The target was S-protein homolog 13 (SPH13) from Arabidopsis thaliana, and the binder was a nanobody of 120 residues. The site spanned helix, strand and loop residues of the target and mixed basic side chains with aromatic ones.

Target sequence: GRLELKNEISGVASVRKAKLAVRCWSNEDDLGWNMLKPKQSRIWKFTTMNMWPFQKTEFRCQFRSGFGTTNEDVVTVFSVKDGFRKQCGVGGDECFWVAKRDGFYLRRIVKDGGGDSRKKYVDVLKSKWVWKW

Starting nanobody: QVQLQESGGGLVQAGGSLRLSCAASGFTFDDWAMGWYRQAPGKEREFVASISFFGSTTYADSVKGRFTISRDNAKNTVYLQMNSLKPEDTAVYYCARTEFDSTLWTYDYWGQGTQVTVSS

Folding the sequences together gives this model.
């Protein structure tokens, strides 16, 4: 599987305003807090286990931006559960999330019936930023 | 040099109002979130209110509905309007500039404070 978090916060006068802090963890790994500059991505690649009783892969994150945090303090950004994987688009083994000026989005990769060599996507708003400080 | 100067404190009767001001200089004010903290004698400094660079606000539960934080970017000034004051609001009030880093929101510069005393 693959998880990508990208900071696309833009349209602000200062790079300082466009920073994104992210802390992500799984059952086995806590990656700590990391700062993403504008246009920077954090990518995780991992093997998924979907065999009972083996642990299914799940990643959860906290986000902090210059505009605030997500409405829920902890957001599930990847899970092997079928209900979650379908949200990430066709295939469901890769999830792509994008922070924008107005909020945090899931970027769904959608299949192009015409066989276009470029992947197409739609961005679905998951949370506006909420100022809590 | 970053400078924060609070003013507007004083003695007021319970139920009264005060407006605190914090004049800022030495940095690009528009790019920073600002906040107010207070410290009563013998107590730790506590959060009162904050305002983001886009004007979004957060308040401590103890002041919500009574206090209003605002900012005037043209004057490089942040304000705290304090209504329905109570004796427990008696404290030195500090203006602070908020830094955002990879771990936490932190306050990297503080003013010298202004005394607010609320008599019963």
């Amino acid at each position: 599987g693959r998880l990508e978090l990208k900071n696309e916060i833009s349209g602000v006068a200062s790079v300082r305003k466009a920073k994104l802090a992210v802390r992500c963890w799984s059952n086995e790994d806590d990656l700590g807090w990391n700062m993403l500059k504008p246009k920077q991505s954090r990518i995780w690649k991992f093997t998924t286990m979907n065999m009972w009783p083996f642990q299914k892969t799940e990643f959860r994150c906290q986000f902090r931006s210059g505009f605030g945090t997500t409405n829920e303090d902890v957001v599930t950004v990847f899970s092997v559960k079928d209900g979650f994987r379908k949200q990430c688009g066709v295939g469901g083994d890769e999830c792509f999330w994008v922070a924008k000026r107005d909020g945090f989005y899931l970027r769904r990769i959608v299949k192009d019936g015409g066989g276009d060599s470029r992947k197409k996507y739609v961005d679905v708003l998951k949370s506006k930023w909420v100022w809590k400080w | 040099q970053v400078q924060l100067q609070e003013s507007g404190g004083g003695l007021v009767q319970a139920g009264g109002s005060l407006r605190l001001s914090c004049a800022a200089s030495g940095f690009t004010f528009d790019d920073w979130a600002m906040g107010w903290y207070r410290q009563a004698p013998g107590k730790e400094r506590e959060f009162v209110a904050s305002i983001s660079f886009f004007g979004s606000t957060t308040y401590a539960d103890s002041v919500k509905g009574r206090f209003t934080i605002s900012r005037d970017n043209a004057k490089n000034t942040v304000y705290l309007q304090m209504n329905s004051l109570k004796p427990e609001d008696t404290a030195v009030y500090y203006c602070a500039r908020t830094e955002f880093d990879s771990t936490l929101w932190t306050y990297d510069y503080w003013g010298q404070g202004t005394q607010v005393t609320v008599s019963s």

Residues are numbered sequentially along each chain, with no antibody numbering scheme. Every structure and binding outcome below was computed, and nothing was measured.

In the starting model, binder D31 and E99 formed salt bridges with target K17 and R16, respectively. In CDR2, binder F53 and F54 lay against target F67, while in CDR3, binder F100 covered a patch that included target K19, M35 and R64. Target W131 and W133 were met by a group of binder residues, among them A33, F47, S50 and W105.

## Mutant 1: F53W

F53W in the binder left predicted binding about as it was. In CDR2, F53 had rested against target K17, G66 and F67. Tryptophan kept the position aromatic, but the mutant could not be placed reliably, so the contacts of the larger ring were unknown. The starting design was retained.

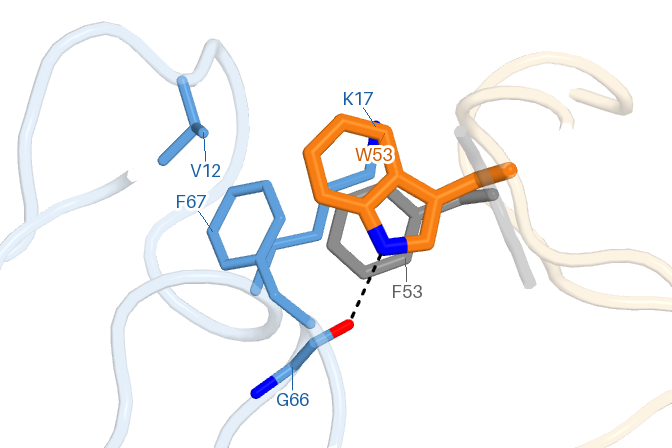
Close-up of F53W with target V12, K17, G66 and F67, showing the old side chain in gray, the new one in orange and target residues in blue. Only one of the repeated predictions is pictured each time, with dashes for its possible hydrogen bonds; only those that persist from model to model count as bonds in the text.

## Mutant 2: S50F/F53H

When S50F/F53H was introduced into CDR2, the computed verdict was weaker binding. Binder S50 had hydrogen-bonded to target W131 and the backbone of W133. Phenylalanine has no hydroxyl for such bonds, and histidine at 53 would offer less hydrophobic surface to target F67. Either edit could have been responsible, and the pose was too uncertain to say more. Both were dropped.

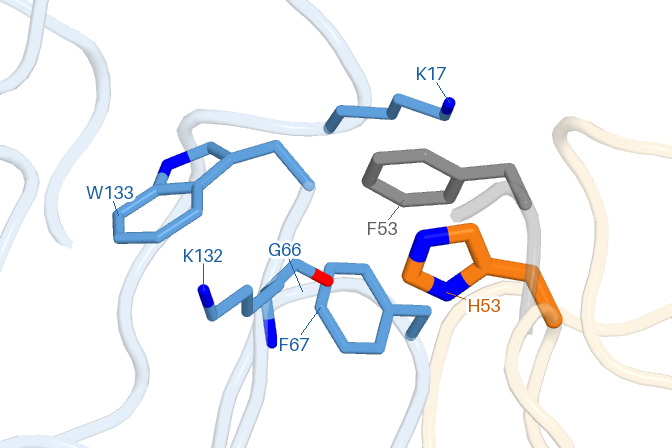
Close-up of F53H with target K17, G66, F67, K132 and W133.

## Mutant 3: I51F/T57F

The next model carried I51F/T57F, which appeared to impair predicted binding. Both CDR2 residues had only grazed target W131, so lost contacts did not explain the result, and no dependable pose emerged. The added rings may have disturbed the shape of the loop. The starting design remained the best so far.

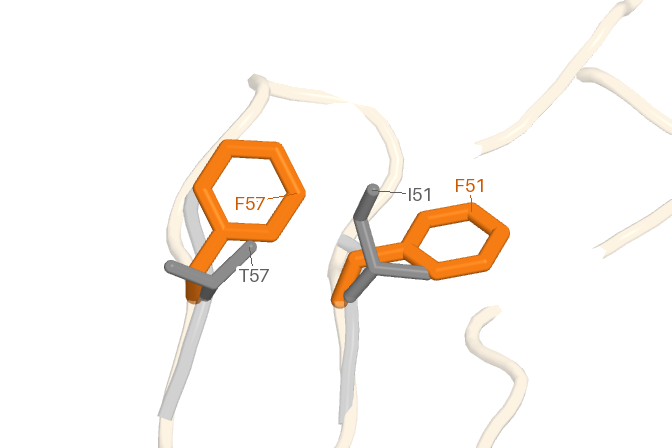
Close-up of I51F/T57F, with the old binder laid onto the new pose and no target residue near enough to draw.

## Mutant 4: F53W/T98L

With F53W/T98L in place, the binder was predicted to bind the target better. W53 kept the contacts with target K17 and F67, reached V12 and hydrogen-bonded to the backbone of G66, which an indole NH can do and a phenyl ring cannot. In CDR3, T98 had made no consistent contact, whereas L98 set a hydrophobic side chain against target W133.

Since F53W alone had changed little, the gain probably required L98, by itself or together with W53. This mutant became the best design so far.

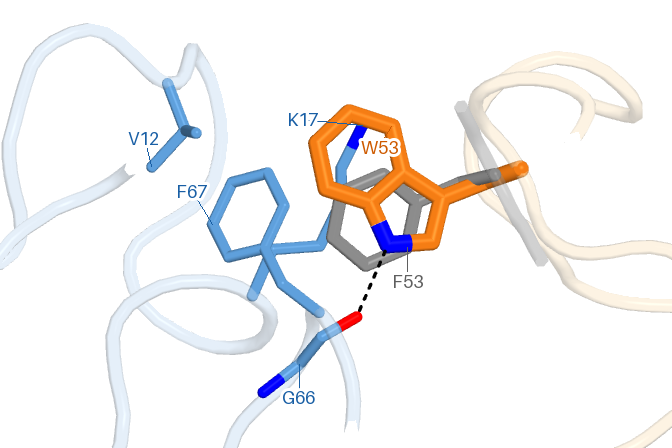
Close-up of F53W with target V12, K17, G66 and F67.

## Mutant 5: F100D

Owing to F100D, the modeled complex weakened greatly. F100 in CDR3 had spread across target K19, A21, M35, R64, S65 and G66. Aspartate might seem a good partner for the lysine and arginine, but the result suggested that this patch needed the broad nonpolar face of a ring. The mutant had no trustworthy pose, and F100 stayed.

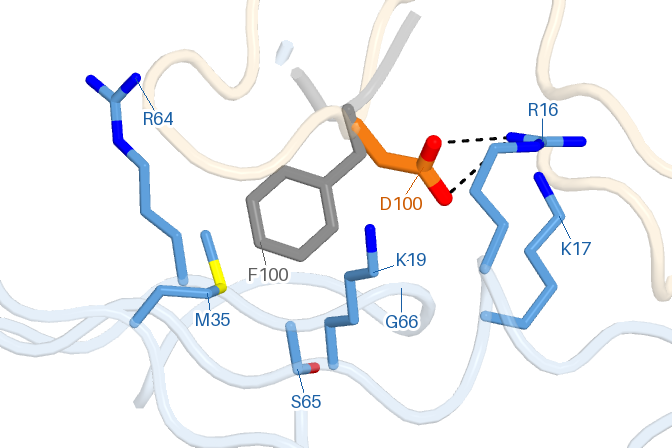
Close-up of F100D with target R16, K17, K19, M35, R64, S65 and G66.

## Mutant 6: D31V

D31V in the binder sharply weakened predicted binding. D31 in CDR1 had lain against target K17 and formed a salt bridge with it, alongside a backbone hydrogen bond to R16. Valine removed the charge, a likely cause, although the new complex was too uncertain to confirm it. The edit was discarded.

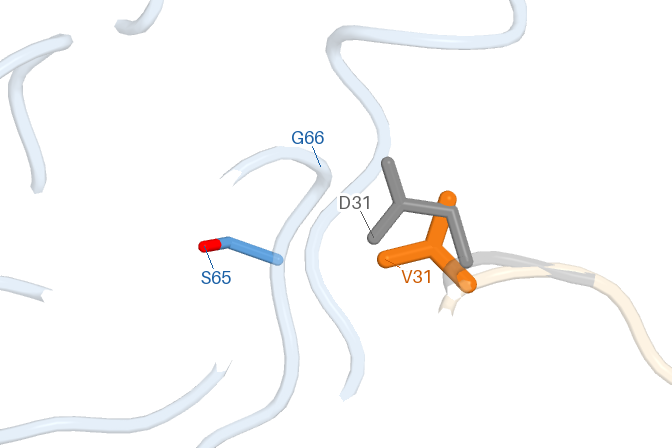
Close-up of D31V with target S65 and G66, the old binder laid onto the new pose.

## Mutant 7: W53F/F100Y

When W53F/F100Y was introduced, the prediction was a large impairment. Restoring phenylalanine at 53 removed the indole that had reached target V12 and the G66 backbone. Tyrosine at 100 added a hydroxyl to a ring closely surrounded by target residues, where it may have lacked room or a partner. No reliable pose was found, and the effects of the two edits could not be separated. Neither was kept.

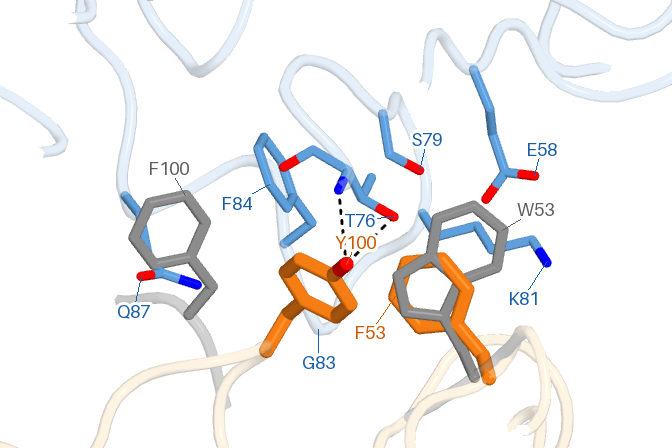
Close-up of W53F/F100Y with target E58, T76, S79, K81, G83, F84 and Q87, the old binder laid onto the new pose.

## Mutant 8: D31Y/W53F

The case modeled here was D31Y/W53F, and it appeared to impair binding severely. It gave up both the carboxylate that had paired with target K17 and the indole that had bonded to G66. The binder's placement was uncertain, and the blame could not be divided, though the outcome agreed with D31V in pointing to a preference for aspartate at 31. F53W/T98L remained the best design so far.

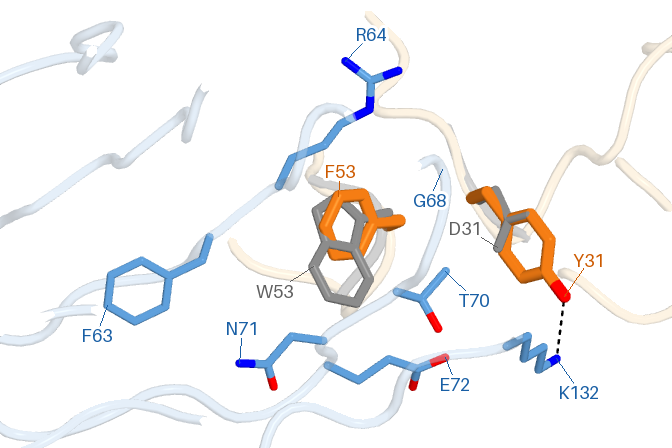
Close-up of D31Y/W53F with target F63, R64, G68, T70, N71, E72 and K132, the old binder laid onto the new pose.

## Mutant 9: L104S

With L104S in place, the binder was expected to bind about as well as before. L104 in CDR3 had only brushed target R64, while serine sat against it and hydrogen-bonded to both R64 and W133. Binder W105 also gained contact with R64.

Elsewhere, binder D31 lost its backbone hydrogen bond to target R16, and binder F100 and T103 lost contact with target A21 and W33, respectively. The gains and losses may have canceled. The edit was not carried forward.

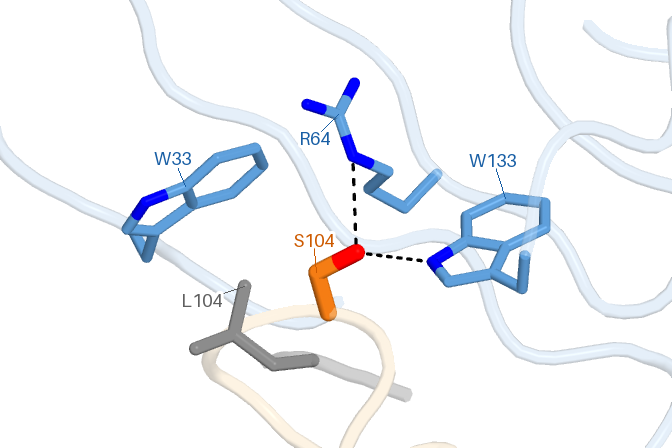
Close-up of L104S with target W33, R64 and W133.

## Mutant 10: L104D

Owing to L104D, the modeled complex strengthened. Where leucine had made only marginal contact, aspartate settled against target R64 and formed a salt bridge. Neutral serine had reached the same arginine without net benefit, so the complementary charge was the likely advantage. L104D joined F53W/T98L in the best design so far.

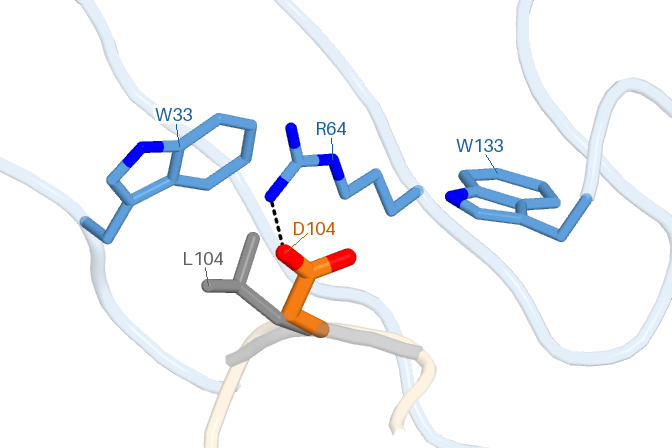
Close-up of L104D with target W33, R64 and W133.

## Mutant 11: W53H

W53H in the binder weakened predicted binding. Histidine still touched target K17 and F67 but lost the hydrogen bond to the G66 backbone. Binder F54 picked up a contact with target R101, while binder D104 lost its close fit against target R64. The smaller, more polar ring apparently could not both cover this surface and reach the backbone. W53 was retained.

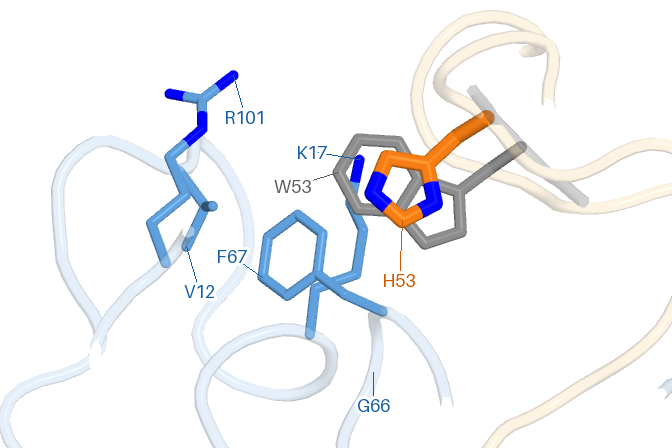
Close-up of W53H with target V12, K17, G66, F67 and R101.

## Mutant 12: W32Y/T58Y

When W32Y/T58Y was introduced, the computed verdict was an improvement. In CDR1, W32 had leaned on target R16, which Y32 hardly reached. In CDR2, Y58 gave up the threonine's hydrogen bond to the target W131 backbone, kept contact with K132 and extended to W133. Binder Y107 gained a hydrogen bond to the W133 backbone, and binder D31 lost its backbone bond to R16.

Fuller coverage of target W133 plausibly outweighed the losses, but neither edit was tested alone. Both were carried into the best design so far.

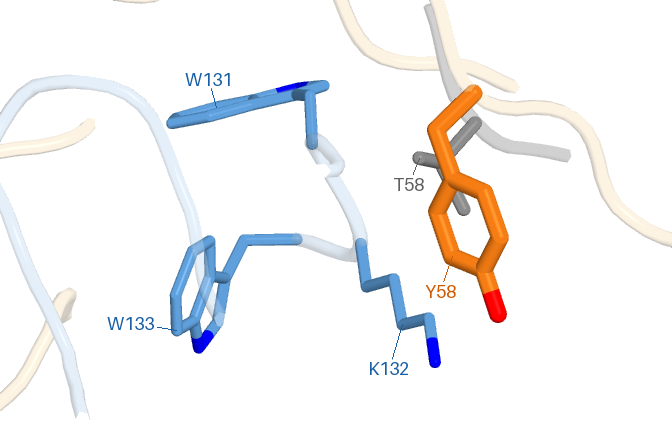
Close-up of T58Y with target W131, K132 and W133.

## Mutant 13: S50V/T103F

This model carried S50V/T103F, which appeared to impair predicted binding greatly. V50 touched target W133 but lost the serine's hydrogen bonds to W131 and the W133 backbone. In CDR3, F103 kept the threonine's contacts with target A21, W33 and N34 and its backbone bond to R64, and added M35.

The wider interface shifted too. Binder D101 gained a salt bridge with target K19, binder F54 reached target W131, and the backbone bond of binder D31 moved from target K17 to R16. Binder W105 and Y107 lost their bonds to the target backbone at S65 and W133. The lost hydrogen bonds seemed the likeliest cause, consistent with S50F/F53H, although S50 was never edited alone. The pair was rejected.

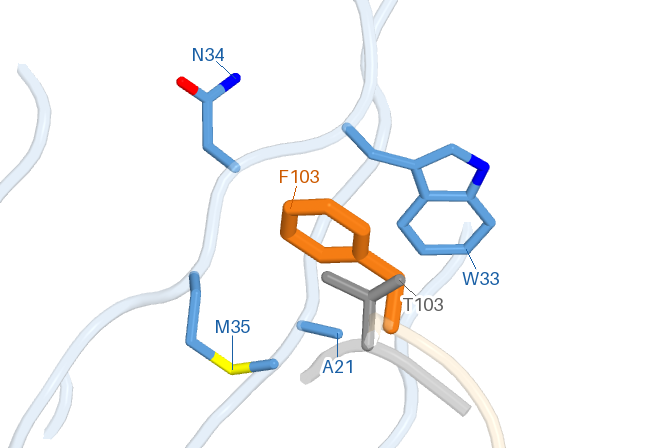
Close-up of T103F with target A21, W33, N34 and M35.

## Mutant 14: A33L

With A33L in place, the binder was predicted to bind far worse. A33 in CDR1 had sat directly against target W131. Leucine is also hydrophobic, so its extra bulk was the probable difficulty, though no credible pose was available to show a clash. A33 was kept.

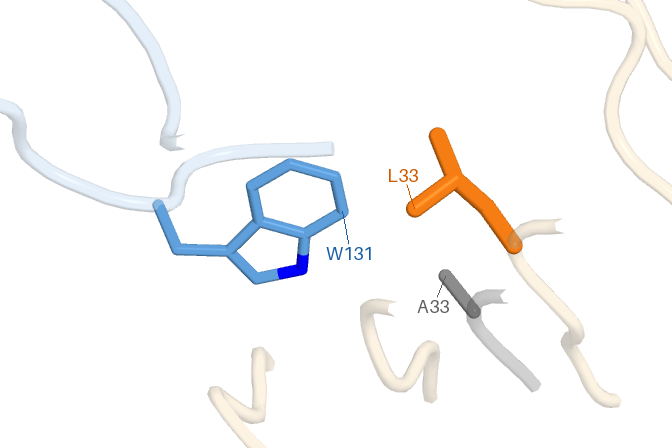
Close-up of A33L with target W131.

## The resulting design

The best design overall carried W32Y/F53W/T58Y/T98L/L104D. It was predicted to bind far better than the starting nanobody, with moderate confidence in the modeled interface.

Final nanobody: QVQLQESGGGLVQAGGSLRLSCAASGFTFDDYAMGWYRQAPGKEREFVASISWFGSTYYADSVKGRFTISRDNAKNTVYLQMNSLKPEDTAVYYCARLEFDSTDWTYDYWGQGTQVTVSS

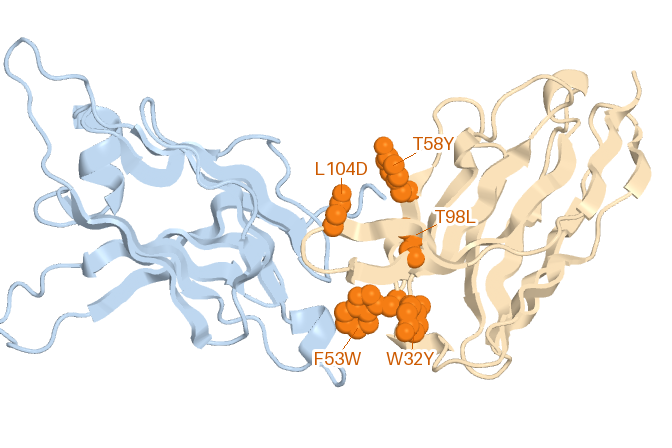
The whole final complex, with the target in pale blue, the binder in pale orange and the side chains that differ from the start as orange spheres.

## What the predictions favored

The predictions favored a binder that surrounded target W131 and W133. This meant a small side chain at A33 and, on the evidence of paired edits, a small hydrogen-bonding one at S50, an aliphatic one at L98 and an aromatic one at Y58. Elsewhere, tryptophan at binder 53 suited target F67 and the G66 backbone, and phenylalanine at binder 100 suited the surface around target K19, R64 and S65.

Acidic side chains were favored at particular positions. Binder D104 paired with target R64, and the unedited E99 paired with target R16. Aspartate was also preferred at binder 31, beside target K17, although the final model showed only a backbone hydrogen bond there.

The predictions argued against aspartate at 100, valine at 31, histidine at 53 and extra bulk at 33. Less directly, they also disfavored nonpolar replacements for S50 and a pair of rings at 51 and 57. New contacts were not enough in themselves, and the favored designs added them while preserving the small residues beside target W131 and the aromatic cover at binder 53 and 100.